# Fitting a helical minibinder to an M23 peptidase domain

The site on this peptidase M23 domain-containing protein from Pseudanabaenaceae mixes positively charged loops with aromatic and aliphatic side chains on neighboring strands. Covering it means displacing water from both, which is favorable for oily groups and costly for charged ones. A 64-residue helical minibinder has to balance the two.

Target sequence: MKIHLRFRLAVFVISLSYTCVAHVSAQVCPKEYYHPNLGNEHEEYPLTQRVASVRSDRTLNLAWAIPAEFTAIEPFIGKEYQLAQHEGIDFIHSNPLVNQVLVRSVADGTVMYVRHDCPQSNSFEPNSLHRDCGGDWGNHIVIRHPNGLFTRYAHLYPDSIQVKVGQRIPRGQVLGYMGNSGRSDTRHLHFELGVAIKINPCAPAQSFHYVYNPATYLQWDNTQ

Starting binder: VEKLLKKLKKMTIEELEEMMEGILEDIDALGNSKEDKEEKAELEEIFELTLDEQVRKQNEEEAQ

Computed backbone of the complex, before any changes:
């Protein structure tokens, strides 16, 4: 029954020849789409993510090191072709007394998604406000990188996001502050690395189609 | 592989996206048999080539 696969490949060549100019008629989130996320606590989520290996010739060359003050507290957990049990790495700041912990992009890229209307109840106890906000990610950002990989920076502090959809950003750009928004039990950064194909900035966030263990691709700050 | 690369170069960014979506759907429809894992690996190689071409086109547009 391999005929099915050959048919699928042929079908994908269908061309969409319409180039309706989008800048005015397809604003990122026109007011006709905008309703304050009154159903945020009811956001459904997202397609199941899966872990896949990528070829080595697609190495994401991240020159940005993970700050020495960040400690990984929950690693990526997943097996090839299965749902990831943890689709990214969770980091904390080693000093809980630091009031505002900056979150920075790991590489050059383009901002593809921003969610910034998620509340949080506190910073160091389980969040009790709208835990399903932003598809459980809370306030978050998705960045597309020049190698075609995407990063997600989740649980950001309310009103702290400093970038917007469409913005080109350099490595190290401040994105916002580490927070506890969404489905989060203490102030931390949930960081994902993956592949997405279509991102609609006016729709609820979706899982990456593939996720990768970010530890394979990031350079850690290594004084050695 | 050369024949596929020539086809990919003629495709628009949108056509490349549609092809990648279809490849992922085909991967998702496969199980975990030995034959299925081999087929997934073949589809992943095609996916990676398709993504490489899309990235090349996107980078060209952003450089303008």
């Amino acid at each position: 029954m391999k005929i099915h696969l050959r048919f699928r490949l042929a079908v994908f060549v269908i061309s969409l020849s319409y180039t309706c100019v989008a800048h005015v008629s397809a604003q990122v989130c026109p007011k006709e789409y905008y309703h304050p996320n009154l159903g945020n606590e009811h956001e459904e989520y997202p397609l199941t993510q899966r872990v896949a290996s990528v070829r080595s010739d697609r190495t994401l060359n991240l020159a940005w090191a993970i700050p020495a003050e960040f400690t990984a507290i929950e690693p990526f957990i997943g097996k090839e072709y299965q749902l990831a049990q943890h689709e990214g790495i969770d980091f904390i700041h080693s000093n809980p007394l630091v009031n505002q912990v900056l979150v920075r992009s790991v590489a050059d890229g383009t901002v593809m998604y921003v969610r910034h209307d998620c509340p949080q109840s506190n910073s160091f106890e389980p969040n009790s406000l709208h835990r399903d906000c932003g598809g459980d990610w809370g306030n978050h950002i998705v960045i597309r990188h020049p190698n075609g990989l995407f990063t997600r920076y989740a649980h950001l502090y309310p009103d702290s996001i400093q970038v917007k959809v469409g913005q080109r950003i350099p490595r190290g750009q401040v994105l916002g502050y580490m927070g506890n928004s969404g489905r989060s039990d203490t102030r931390h950064l949930h960081f994902e690395l993956g592949v997405a194909i279509k991102i609609n900035p006016c729709a609820p966030a979706q899982s990456f189609h593939y996720v990768y263990n970010p530890a394979t691709y990031l350079q850690w700050d290594n004084t050695q | 592989v050369e024949k596929l690369l020539k086809k990919l170069k003629k495709m628009t960014i949108e056509e490349l996206e549609e092809m990648m979506e279809g490849i992922l759907e085909d991967i998702d429809a496969l199980g975990n048999s030995k034959e299925d894992k081999e087929e997934k690996a073949e589809l992943e190689e095609i996916f990676e080539l398709t993504l490489d071409e899309q990235v090349r086109k996107q980078n060209e547009e952003e450089a303008q």

All structures and outcomes here come from a computational model, with nothing measured at the bench. Each trial alters the binder and is compared with the running best.

## 1. Glu39→Asp

Q: Glu39, on the binder's helix 3, has no steady contact with the target. What does shortening it to Asp do?

A: Predicted binding is about the same, and the starting design remains the running best. The pose shifts, Asp39 forms a salt bridge with target Arg6, and binder Ile46 meets target Ile3, without evident benefit.

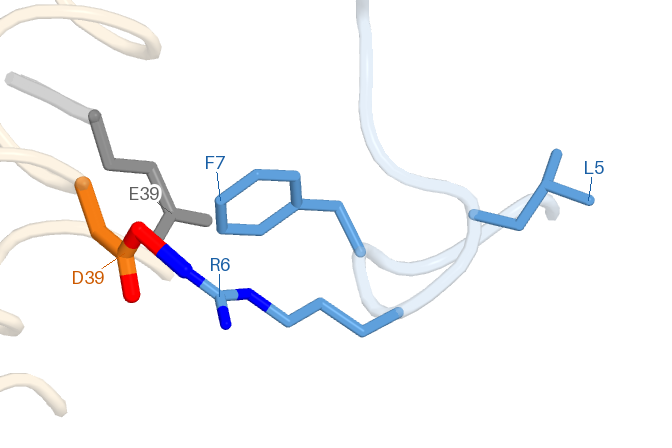
Glu39→Asp, with the old side chain gray, the new one orange, and target Leu5, Arg6 and Phe7 blue. Dashes in these pictures mark polar contacts in a single prediction; some don't hold up in repeat predictions, and the text doesn't count them.

## 2. Ile23→Val

Q: Ile23, on helix 2, also lacks a steady target partner. Does trimming it to Val matter?

A: The variant ranks about level, so Ile23 stays. Although the pose shifts, Val23 makes no lasting contact either, suggesting that the interface does not depend on the missing carbon.

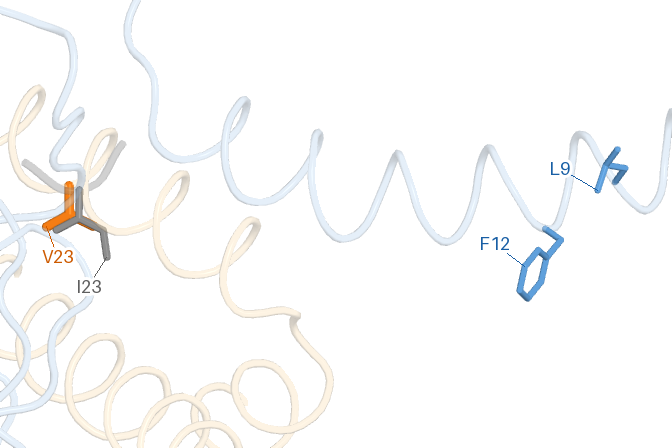
Ile23→Val, shown with target Leu9 and Phe12.

## 3. Glu39→Met

Q: What if the unengaged Glu39 trades its charge for a hydrophobic Met?

A: The model sees little difference, and Glu39 is kept. Met39 finds no steady partner, and in the shifted pose binder Glu21 stops resting against target Lys198. Position 39 appears tolerant of either chemistry.

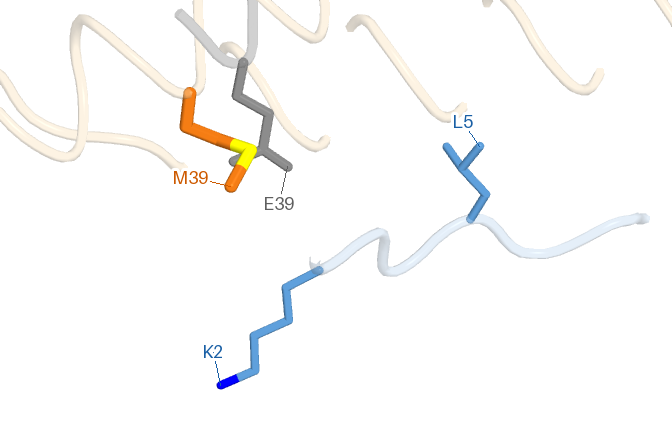
Glu39→Met, shown with target Lys2 and Leu5.

## 4. Glu18→Asp

Q: Glu18, on helix 2, makes no consistent target contact. How does the shorter Asp fare?

A: This substitution is predicted to improve binding and joins the running best. The pose shifts and Asp18 forms a salt bridge with target Lys198, while binder Leu24 leaves target Ile197. The added charge pair plausibly accounts for the gain.

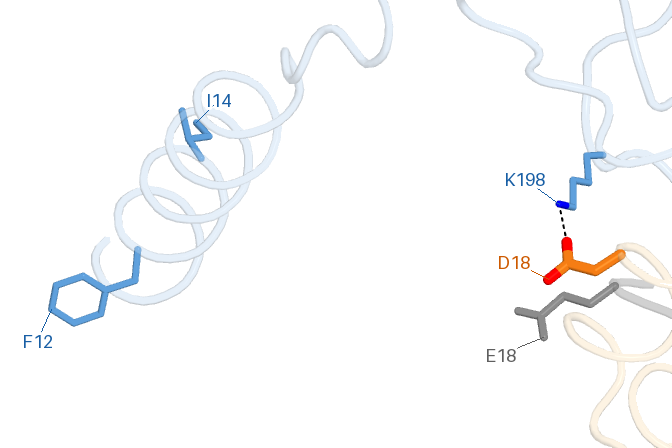
Glu18→Asp, shown with target Phe12, Ile14 and Lys198.

## 5. Leu24→Tyr

Q: Leu24, on helix 2, lies against target His209 and Tyr210. What happens with a larger Tyr there?

A: The ranking hardly moves, so Leu24 stays. Tyr24 keeps both partners and hydrogen-bonds to target Arg50 and the His209 backbone, while helix 3 gains hydrophobic contacts. However, binder Asp18 and Glu21 lose their salt bridges to target Lys198, so gains and losses may cancel.

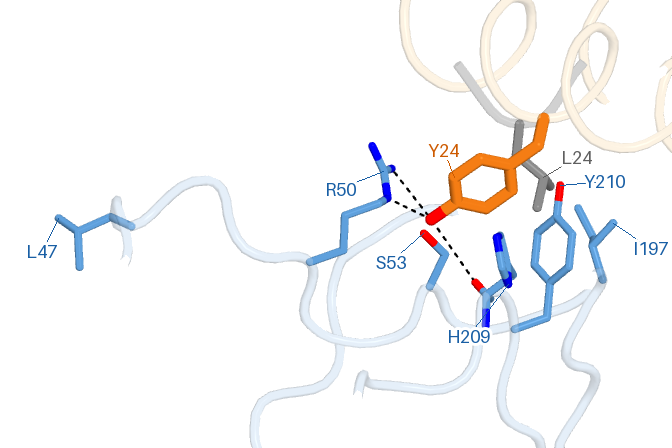
Leu24→Tyr, shown with target Arg50, His209 and Tyr210.

## 6. Glu62→Gln

Q: Glu62, at the end of helix 3, forms a salt bridge with target Arg144 and a backbone hydrogen bond to target Arg168. What does neutral Gln change?

A: The variant is predicted to bind far more weakly and is dropped. Gln62 only grazes Arg144, and binder Gln58 and Asp28 lose packing against target Arg144 and Arg50, respectively. Since Gln and Glu are similar in size, the missing charge is the likely cause.

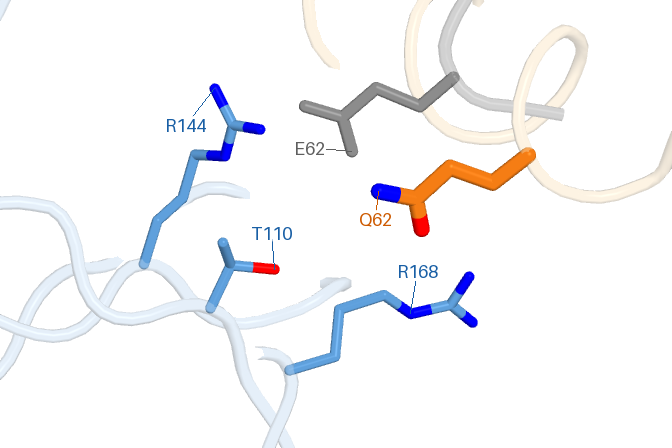
Glu62→Gln, shown with target Thr110, Arg144 and Arg168.

## 7. Glu17→Lys/Met20→Ile/Ile27→Val

Q: On helix 2, Glu17 touches target Ile197 and Lys198, Met20 leans on Ile197, and Ile27 brushes target Tyr81. How do Lys, Ile and Val do in their places?

A: Together they rank far worse and are set aside. The model cannot place this binder reliably. Repulsion between binder Lys17 and target Lys198 is plausible, but no single substitution can be blamed.

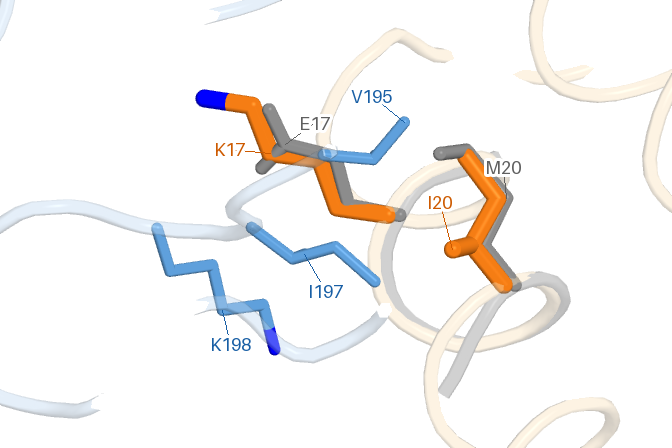
Glu17→Lys and Met20→Ile, laid onto the earlier pose, with target Val195, Ile197 and Lys198.

## 8. Glu21→Tyr/Leu51→Tyr/Asn59→Glu

Q: Glu21, on helix 2, touches target Ile197 and pairs with target Lys198. On helix 3, Leu51 contacts target Arg58, and Asn59 hydrogen-bonds to the backbone of target Pro146. What follows from replacing all three?

A: By the model, this variant is far less likely to bind, and the running best stands. No dependable pose emerges, so contacts cannot show which substitution is responsible.

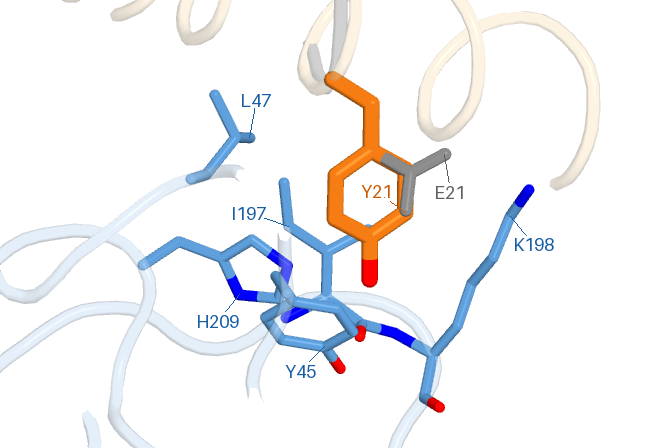
Glu21→Tyr from the combined variant, laid onto the earlier pose, with target Ile197, Lys198 and His209.

## 9. Glu21→Tyr

Q: What if only Glu21, the partner of target Ile197 and Lys198, becomes Tyr?

A: Alone, it is predicted to impair binding severely, so Glu21 stays. Tyr21 still touches Ile197 in a shifted pose, but Lys198 loses its salt bridges to binder positions 18 and 21. New helix 3 contacts apparently cannot compensate. Trial 5 loses the same bridges without penalty, perhaps because Tyr24 supplies hydrogen bonds in exchange.

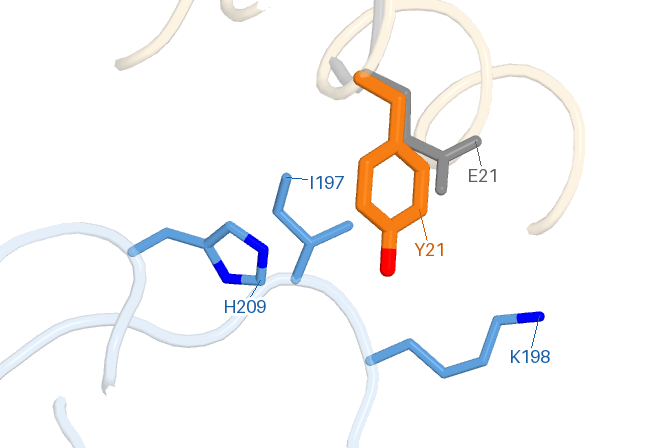
Glu21→Tyr, with the old binder laid onto the new pose, beside target Ile197, Lys198 and His209.

## 10. Met20→Arg

Q: Binder Met20 rests on target Ile197. How does Arg, also long and flexible, compare?

A: It ranks far worse, with no trustworthy pose, and Met20 is retained. A charged group probably suits the oily Ile197 poorly, particularly with positive target Lys198 next door.

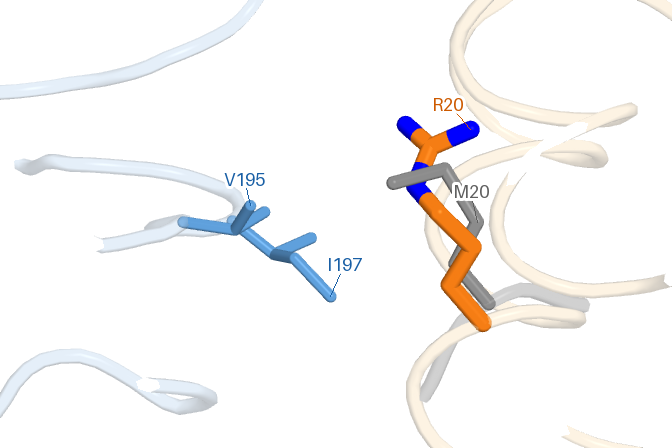
Met20→Arg, laid onto the earlier pose, with target Val195 and Ile197.

## 11. Lys40→Glu

Q: Lys40, on helix 3, lies against target Tyr81. What does reversing its charge do?

A: Binding is predicted to be much weaker, and Lys40 stays. The model settles on no clear arrangement, leaving the reason uncertain. Lysine's long chain and positive tip may suit the aromatic ring better, or may offset the binder's many nearby acids.

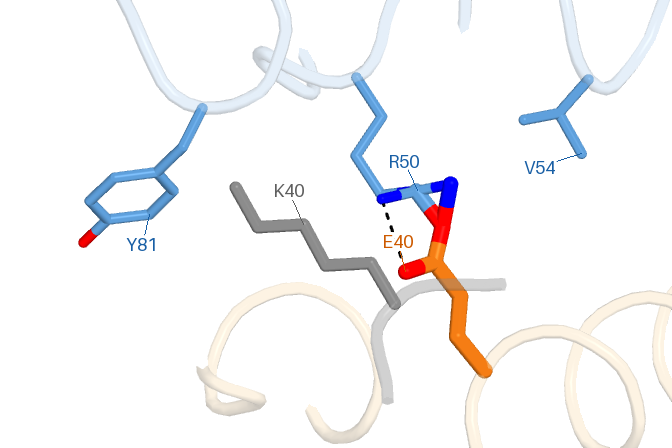
Lys40→Glu, shown with target Arg50, Val54 and Tyr81.

## 12. Glu21→Asn/Asp28→Glu/Glu44→Ser

Q: Binder Glu21 and Asp28 pair with target Lys198 and Arg50, while Glu44, on helix 3, hydrogen-bonds to target Ser53, Tyr81 and Tyr210. What happens when all three acids change?

A: The model rates binding as far less likely and offers no reliable pose, so none is carried forward. Removing two negative charges facing a positive site could explain this, although the individual effects cannot be separated.

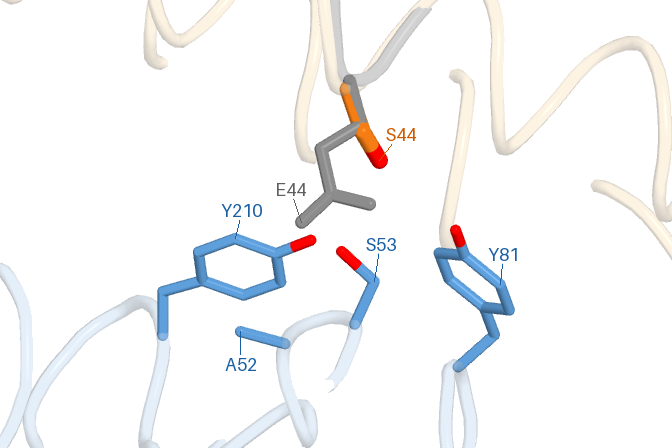
Glu44→Ser, laid onto the earlier pose, with target Ala52, Ser53, Tyr81 and Tyr210.

## 13. Met19→Glu/Glu48→Phe/Gln58→Trp

Q: Met19, on helix 2, has no steady target contact. On helix 3, Glu48 forms a salt bridge with target Arg58, and Gln58 touches target Arg144. What do an acid and two aromatics do here?

A: The variant is predicted to bind more tightly and becomes the running best. Glu19 stays unengaged, Phe48 skims target Arg55, Asp57, Val195, Tyr210 and Tyr212, and Trp58 lies against target Arg144 and Phe150. As the pose shifts, binder Glu44 gains a salt bridge to target Arg55. Broader aromatic coverage may help, but the credit belongs to the set.

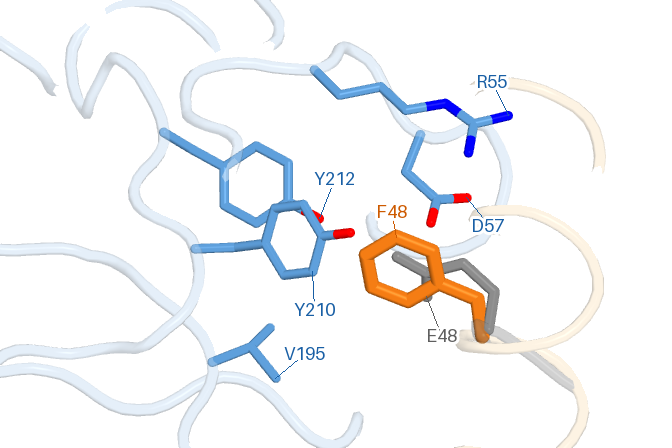
Glu48→Phe, with the old binder laid onto the new pose, beside target Arg55, Asp57, Val195, Tyr210 and Tyr212.

## 14. Glu44→Asp

Q: Binder Glu44 now pairs with target Arg55, touches target Tyr81 and hydrogen-bonds to target Tyr210. Does its length matter?

A: Asp is predicted to impair binding, so Glu44 remains. Asp44 keeps the salt bridge and hydrogen-bonds to both tyrosines, but no longer packs against Arg55 or Tyr210. Glutamate's extra methylene seems to give a closer fit.

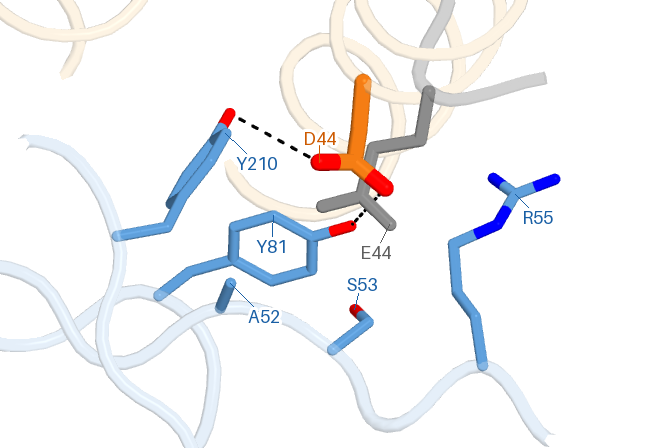
Glu44→Asp, shown with target Arg55, Tyr81 and Tyr210.

## 15. Leu51→Tyr

Q: Binder Leu51 now sits against target Val195. What does Tyr do as the only substitution?

A: It ranks far better and enters the running best. Tyr51 contacts target Gly148 and Val195 and hydrogen-bonds to the backbones of target Gly148 and Ala196. Binder Phe48 settles onto target Tyr210 and binder Gln54 bonds to the target's Ile197 backbone, although binder Leu24 and Phe47 each lose a contact. The ring likely preserves packing while its hydroxyl reaches backbone groups that Leu cannot bond to. The same substitution appears in trial 8, showing that a combination's outcome need not apply to each member.

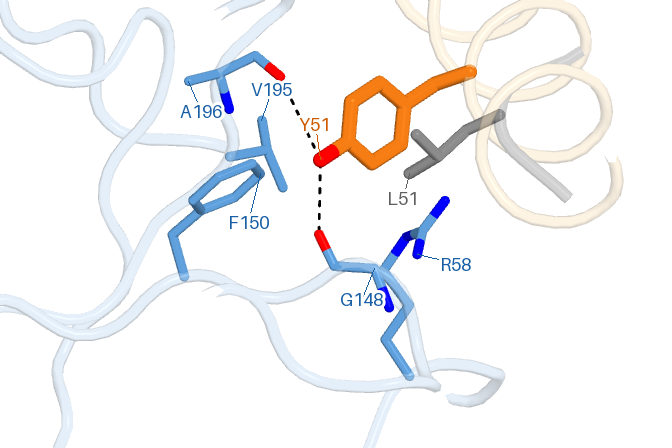
Leu51→Tyr, shown with target Gly148, Phe150, Val195 and Ala196.

## What this target wants

The overall best design comes from trial 15 and carries Glu18→Asp/Met19→Glu/Glu48→Phe/Leu51→Tyr/Gln58→Trp. It ranks far better than the start, with a confidently predicted interface.

Final binder: VEKLLKKLKKMTIEELEDEMEGILEDIDALGNSKEDKEEKAELEEIFFLTYDEQVRKWNEEEAQ

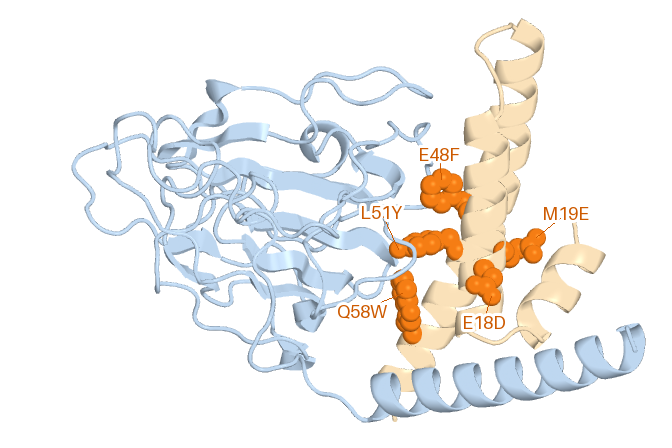
The final complex, with the target pale blue, the binder pale orange, and side chains that differ from the start as orange spheres.

The predictions favor acids facing the target's positive groups, especially binder Glu21 at target Lys198 and binder Glu62 at target Arg144. Binder Asp28 and Asp52 likewise pair with target Arg50 and Arg58. Position 44 prefers a full-length Glu to reach target Ser53, Tyr81 and Tyr210.

They also favor hydrophobic side chains at binder positions 20, 24, 47 and 48, covering the target's Val195, Ile197, His209 and Tyr210. Tyr51 adds both packing and hydrogen bonds to the target backbone, while Trp58, tried only in combination, extends coverage to target Phe150.

The substitutions to avoid, by the model, are those that neutralize Glu21 or Glu62, put Arg at position 20, reverse the charge of Lys40 or shorten Glu44.